Fitting a nanobody to a helix and strand of ThiS

A surface that mixes charged, polar and hydrophobic groups sets a binder competing tasks. Covering nonpolar side chains is favorable, but each charge or amide stripped of water along the way needs a new partner. The site considered here, on the thiamine biosynthesis protein ThiS from Eubacteriaceae, spreads such a mixture over a helix and a neighboring strand.

The target sequence is: MIVFNNKAFDFVENTTIAQFIELMKDQLIIENTALLITVNNQLISPSAIYTKIIYDGDIIKTRYLPMGG

The starting nanobody is: EVQLAESGGGLVEPGGSLRLSCAASGRIDSIKYLGWGRQAPGKQRELVATISSSGKTRYVDSVKGRFTISRDNAKNTVYLQMNSLKPEDTAVYYCNAFWLGSDNRIRNSWGQGTQVTVSS

Residues are numbered sequentially along each chain, without an antibody numbering scheme. Every structure and effect on binding described here is a computed prediction, not a measurement.

At the outset, binder Y33, F98 and L100 lie along the target helix that carries Q19, E22, L23, D26 and Q27. Binder I106 sits against target V12, F20 and L23, while the nanobody framework meets target Y50 and T51. Each trial makes substitutions in the incumbent, the best nanobody so far, and is judged against it.

Trial 1, R58H/N96H/I106M, is predicted to diminish binding. In the incumbent, R58 forms a salt bridge with target E22, N96 hydrogen-bonds to target Q19, and I106 supplies branched hydrophobic packing. The variant cannot be placed reliably on the target, so its contacts are unknown, and disturbing any of these interactions could be responsible.

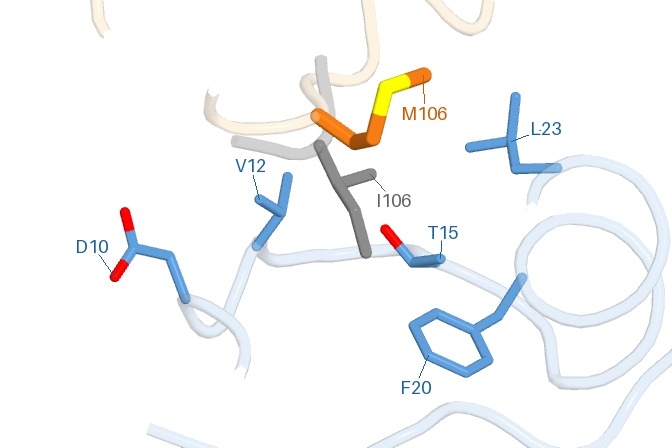
I106M, laid onto the earlier design's pose near target V12, F20 and L23, with the old side chain gray, the new one orange and target residues blue. In every panel, a dashed line is a polar contact in that particular model; the text counts only contacts that most of the models share.

In trial 2, Y33W/F98V, predicted affinity falls. Y33 in CDR1 had rested on target E22, L23 and D26 and hydrogen-bonded to the E22 backbone, while F98 in CDR3 covered target Q19 and L23. Enlarging one side chain while shrinking the other may spoil the fit to the helix, but no dependable binding geometry emerges to confirm this.

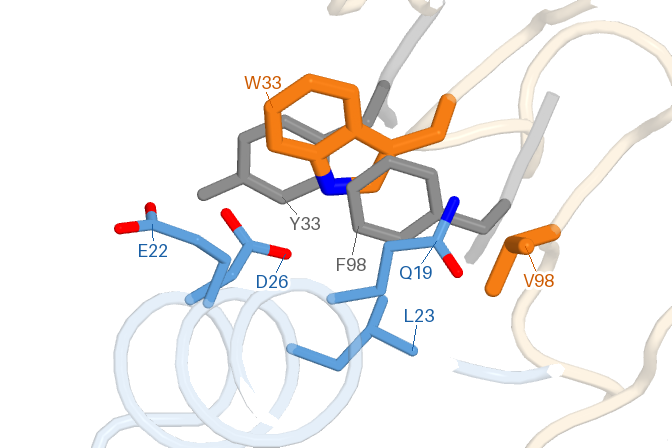
Y33W/F98V with target Q19, E22, L23 and D26.

Trial 3, Y33S/W99L/L100Q, is disfavored by the calculation. It removes the tyrosine ring from the helix face, replaces a tryptophan that only grazes target L23, and puts a polar amide where leucine lay against target Q27. Lost nonpolar surface is a plausible cause, although the variant's placement is uncertain. The starting design remains the incumbent.

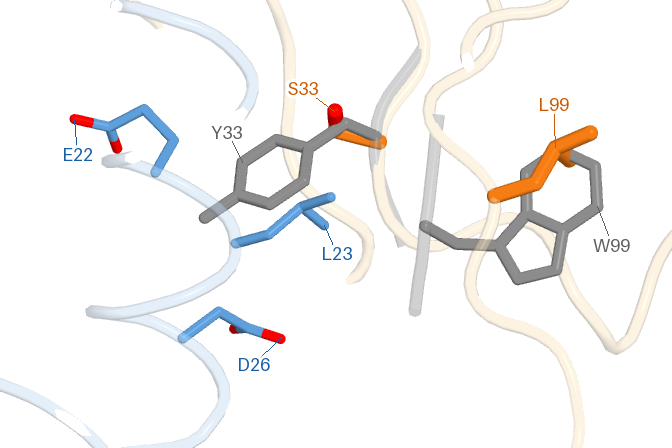
Y33S and W99L, laid onto the earlier design's pose, with target E22, L23 and D26.

Trial 4, Y33L/S54G/K56R, is predicted to boost binding and becomes the incumbent. L33 still contacts target E22 but cannot make the tyrosine's hydrogen bond. In CDR2, where K56 merely brushed target N32, R56 packs against it and engages target E22 through both a salt bridge and a hydrogen bond to its backbone. Arginine thus appears to take over the polar role, leaving position 33 to pack. Position 54 has no consistent contact before or after.

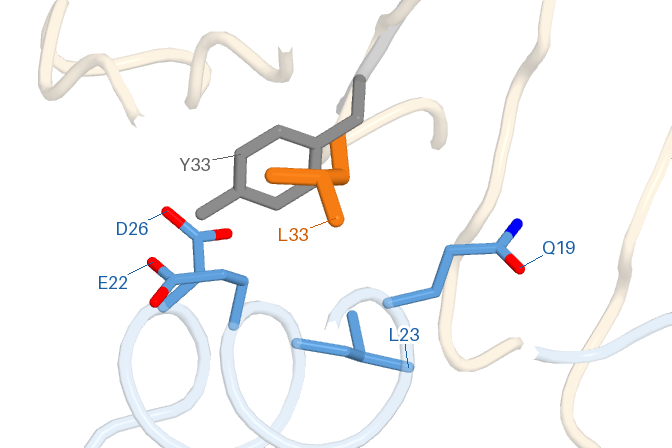
Y33L with target Q19, E22, L23 and D26.

With trial 5, K32R/W99T, the modelled interface improves, and both substitutions are kept. K32 only skimmed target L23, D26 and Q27, whereas R32 settles against L23 and D26, bringing a broad cationic group to an acidic part of the helix. T99 gives up the tryptophan's marginal contact with target L23. The contacts point to the arginine, although the two changes are not tested separately.

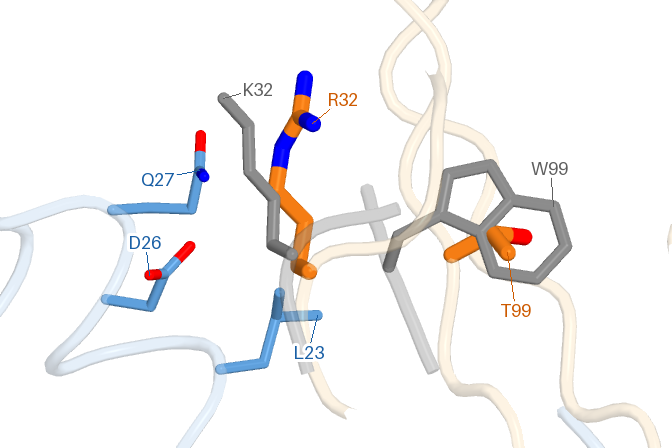
K32R/W99T with target L23, D26 and Q27.

Trial 6 introduces R58P/F98L, and predicted affinity rises. Proline sacrifices a salt bridge to target E22 and a hydrogen bond to target N32, but still packs against E22 and removes a positive charge near target K25. Binder R56 now reaches K25 and hydrogen-bonds to its backbone, which suggests that one arginine suits this spot better than two. L98 retains the phenylalanine's contacts with target T15, Q19 and L23, losing F20. This variant is the new incumbent.

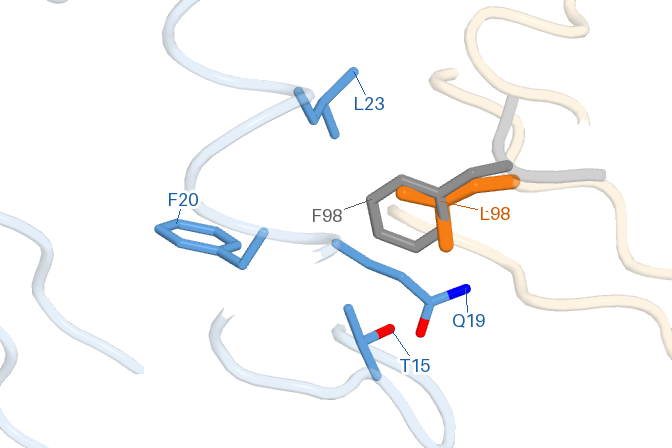
F98L with target T15, Q19, F20 and L23.

Trial 7, S52G/R56K/L98I, leaves predicted binding about the same, so the incumbent stays. G52 nearly loses touch with target D26, K56 lets go of target E22 and K25, and I98 no longer reaches target T15. New interactions may compensate, including a hydrogen bond from the binder's S53 backbone to target D26 and a salt bridge from binder R105 to target D10.

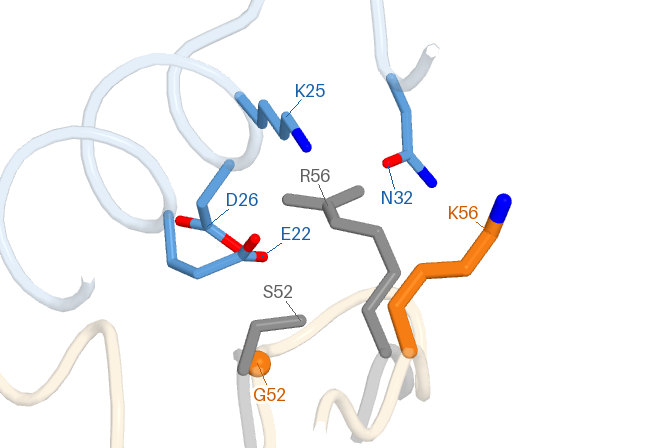
R56K and S52G with target E22, K25, D26 and N32.

Trial 8, T50V/Y59R/L100F, is expected to hurt. F100 adds target L23 to the existing contact with Q27, and R59 preserves the backbone hydrogen bond to target Y50. However, V50 draws away from target E22, and binder R56 loses its bond to the target K25 backbone. The larger ring's extra packing apparently fails to repay losses elsewhere.

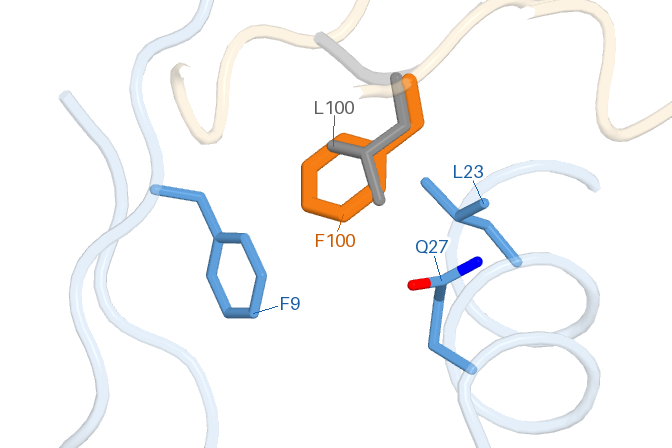
L100F with target F9, L23 and Q27.

In trial 9, R32K/L33Y/L98F, predicted affinity falls sharply. The incumbent's R32 forms a salt bridge with target D26, and its L33 and L98 both lie against target Q19 and L23. The variant has no trustworthy docked arrangement to compare. All three substitutions restore starting residues, which could be placed on the target in their original setting, so their effect probably depends on the surrounding sequence.

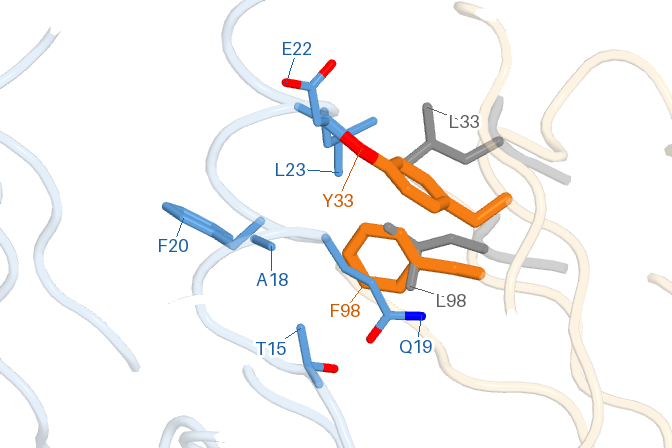
L33Y and L98F with target T15, Q19, E22 and L23.

Trial 10, R32K/R56K, is predicted to diminish binding. Both charges are conserved, yet the salt bridges to target D26 and E22 disappear, leaving K32 against target L23 and K56 against target N32. Arginine's longer reach and flat, multiply hydrogen-bonding head probably suit these carboxylates better. Because R56K was tolerated in trial 7, either position 32 matters more or the other changes there offset the loss.

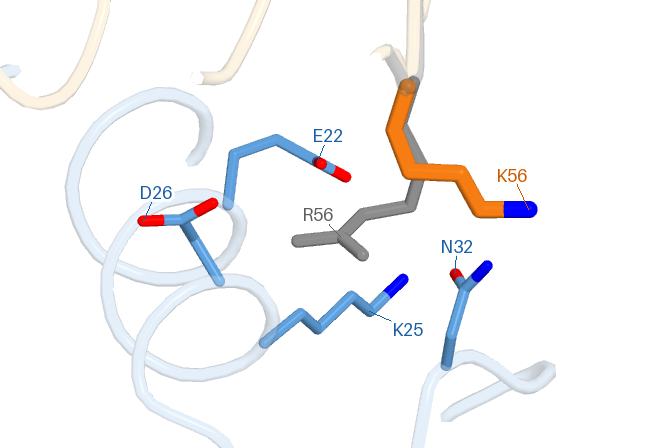
R56K with target E22, K25, D26 and N32.

With trial 11, L98F/R107A, the modelled interface deteriorates. F98 touches the same target residues as the leucine did. A107, however, loses the arginine's packing against target F11, and binder I106 loses its backbone hydrogen bonds to target F11 and E13. A reasonable inference is that the long R107 side chain helps hold CDR3 against the target strand.

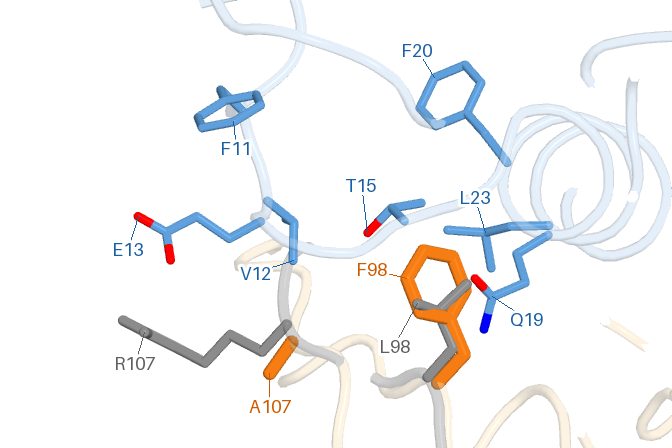
L98F/R107A with target F11, V12, E13, Q19 and L23.

Trial 12, S53F/I106L, is disfavored by the calculation. Phenylalanine cannot replace the serine's hydrogen bond to target D26. L106 keeps contact with target V12, F20 and L23 but loses F9 and the backbone pairing with the strand. Isoleucine branches next to the backbone and favors extended conformations, which may explain why even its isomer fits differently. Either substitution could account for the outcome.

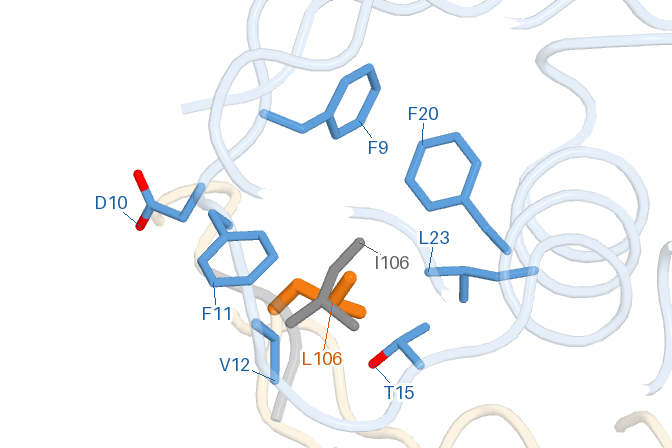
I106L with target F9, F11, V12, F20 and L23.

Trial 13, P58D/L98F/N104G, makes no appreciable difference to predicted affinity and is not adopted. D58 gains a hydrogen bond to target Y50 but places a negative charge near target E22, effects that may cancel. G104 gives up only a glancing contact with target F9. F98 again keeps the leucine's partners, and its tolerance here strengthens the suspicion that R107A was the costly change in trial 11.

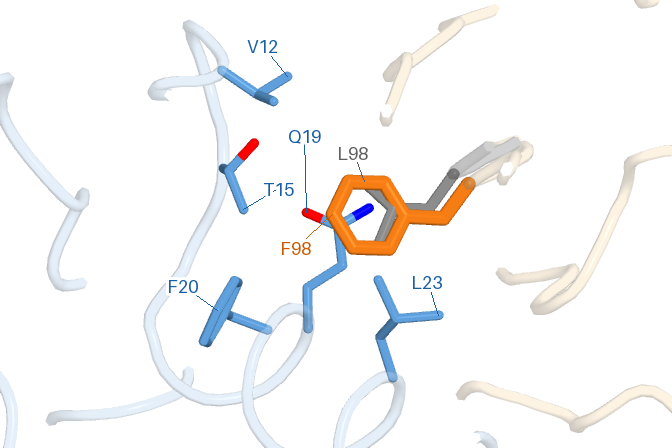
L98F with target T15, Q19, F20 and L23.

Trial 14, R32N/P58V/I106Y, is expected to hurt. The neutral asparagine still touches target L23 but forfeits the salt bridge to target D26. Y106 contacts target F9 and L23 while losing V12, F20 and the strand hydrogen bonds, as though its ring were too large for the space. V58 adds packing against target Y50, evidently without making up the difference.

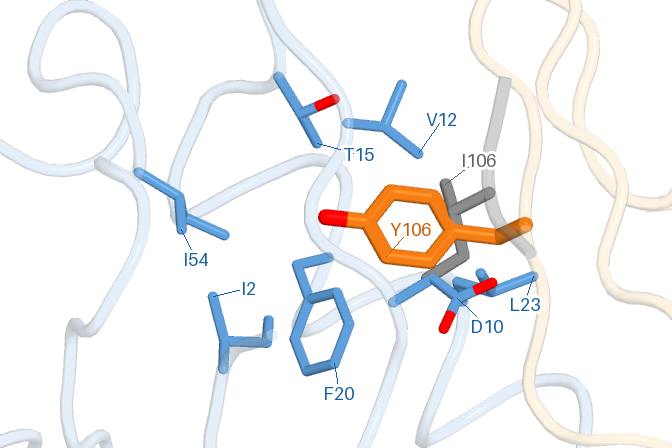
I106Y with target V12, T15, F20 and L23.

In trial 15, R105E/I106W, the modelled interface deteriorates severely. R105 had lain against target F11, whereas E105 brings a carboxylate close to that of target D10. Of the isoleucine's partners, W106 retains only target L23, and the backbone pairing is gone. Repulsion and excess bulk probably combine to displace CDR3. The salt bridge between binder R32 and target D26 is lost as well.

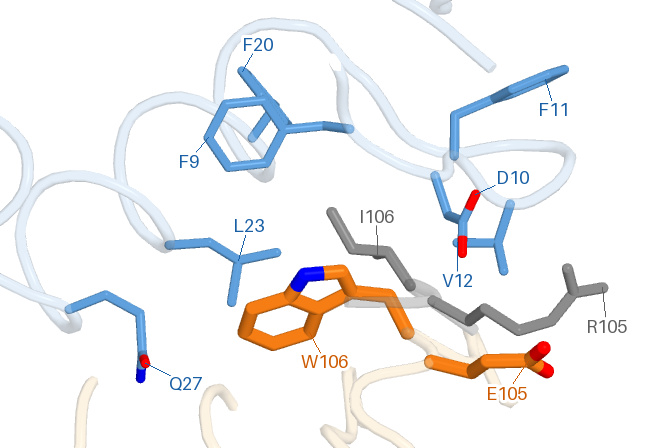
R105E/I106W with target D10, F11, V12, F20 and L23.

Trial 16, D29S/S52T, is predicted to diminish binding. Neither residue at position 29 makes a lasting contact. S52 sits against target D26, but T52 only grazes D26 and E22. Binder T50 also loses its packing against target E22, and binder R56 its bond to the target K25 backbone. Even an added methyl group may be enough to shift CDR2.

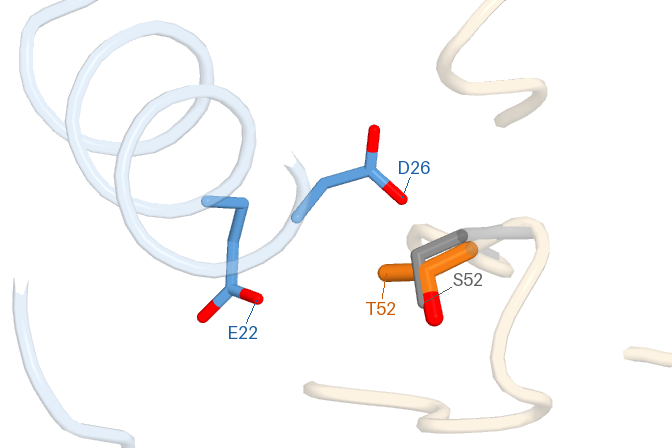
S52T with target E22 and D26.

With trial 17, S52R/Y59V, predicted affinity falls. R52 stays against target D26 and gains a salt bridge to target E22, but binder R56 loses its own bridge to that glutamate, and binder S53 its hydrogen bond to D26. The new arginine seems to compete for a partner already in use. V59 also lacks the tyrosine's backbone hydrogen bond to target Y50.

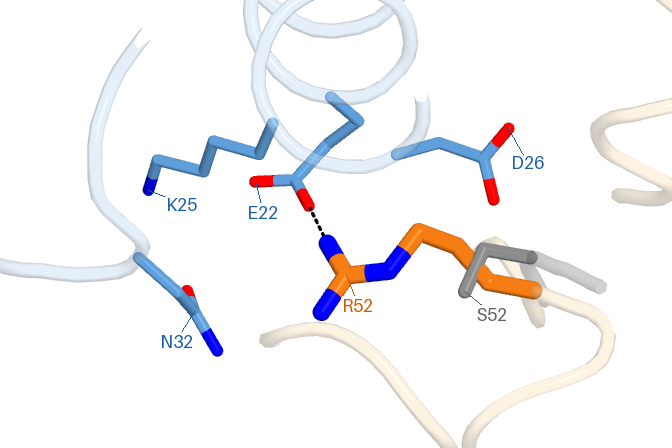
S52R with target E22, K25, D26 and N32.

Trial 18, S52R/P58Y/L100N, is strongly disfavored by the calculation. Bulky side chains replace the compact ones that met target D26 and E22, and a short amide replaces the leucine against target Q27. Crowding in CDR2 is plausible, but the complex is modelled too uncertainly for contacts to explain the result.

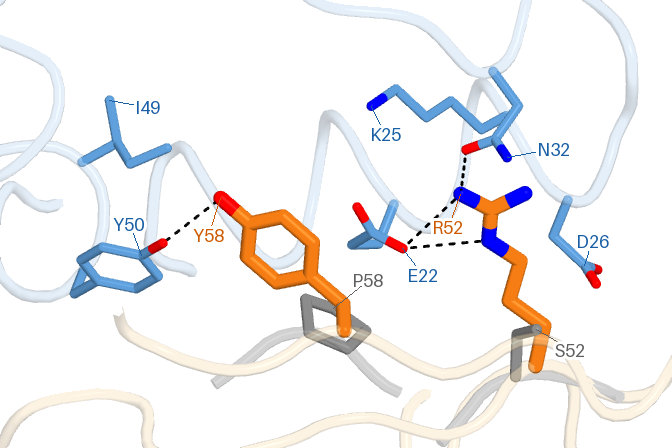
S52R and P58Y with target E22, K25, D26, N32 and Y50.

The best design overall is the incumbent from trial 6, carrying K32R/Y33L/S54G/K56R/R58P/F98L/W99T. It is predicted to bind far better than the starting nanobody, and its interface is modelled with moderate confidence.

Its sequence is: EVQLAESGGGLVEPGGSLRLSCAASGRIDSIRLLGWGRQAPGKQRELVATISSGGRTPYVDSVKGRFTISRDNAKNTVYLQMNSLKPEDTAVYYCNALTLGSDNRIRNSWGQGTQVTVSS

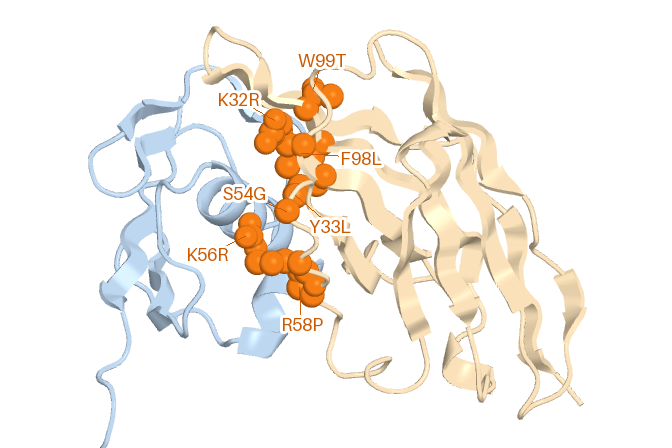
The whole final complex, with the target pale blue, the binder pale orange and side chains that differ from the start as orange spheres.

Because the substitutions came in groups, preferences at single positions remain inferences. Along the target helix, the predictions favor nonpolar packing flanked by arginines. Binder L33 and L98 cover target Q19 and L23, and binder L100 meets target Q27, while binder R32 and R56 pair with target D26 and E22, respectively. Position 98 can also accept isoleucine or phenylalanine in some combinations. In CDR2 the predictions favor small residues, with serines at 52 and 53 beside target D26 and proline at 58 beside target E22.

Along the target strand, they favor isoleucine at binder position 106, packed among target F9, V12, F20 and L23 with its backbone paired to target F11 and E13. Binder R105 and R107 lie against target F11, the amides of binder N96 and N108 bond to target Q19, and binder L47, Y59 and V60 hold target Y50. The changes to avoid, by these predictions, are large aromatics at 106, added bulk at 52 or 53, an acid at 105 facing target D10, truncation at 107, and exchanging both helix-binding arginines for lysine.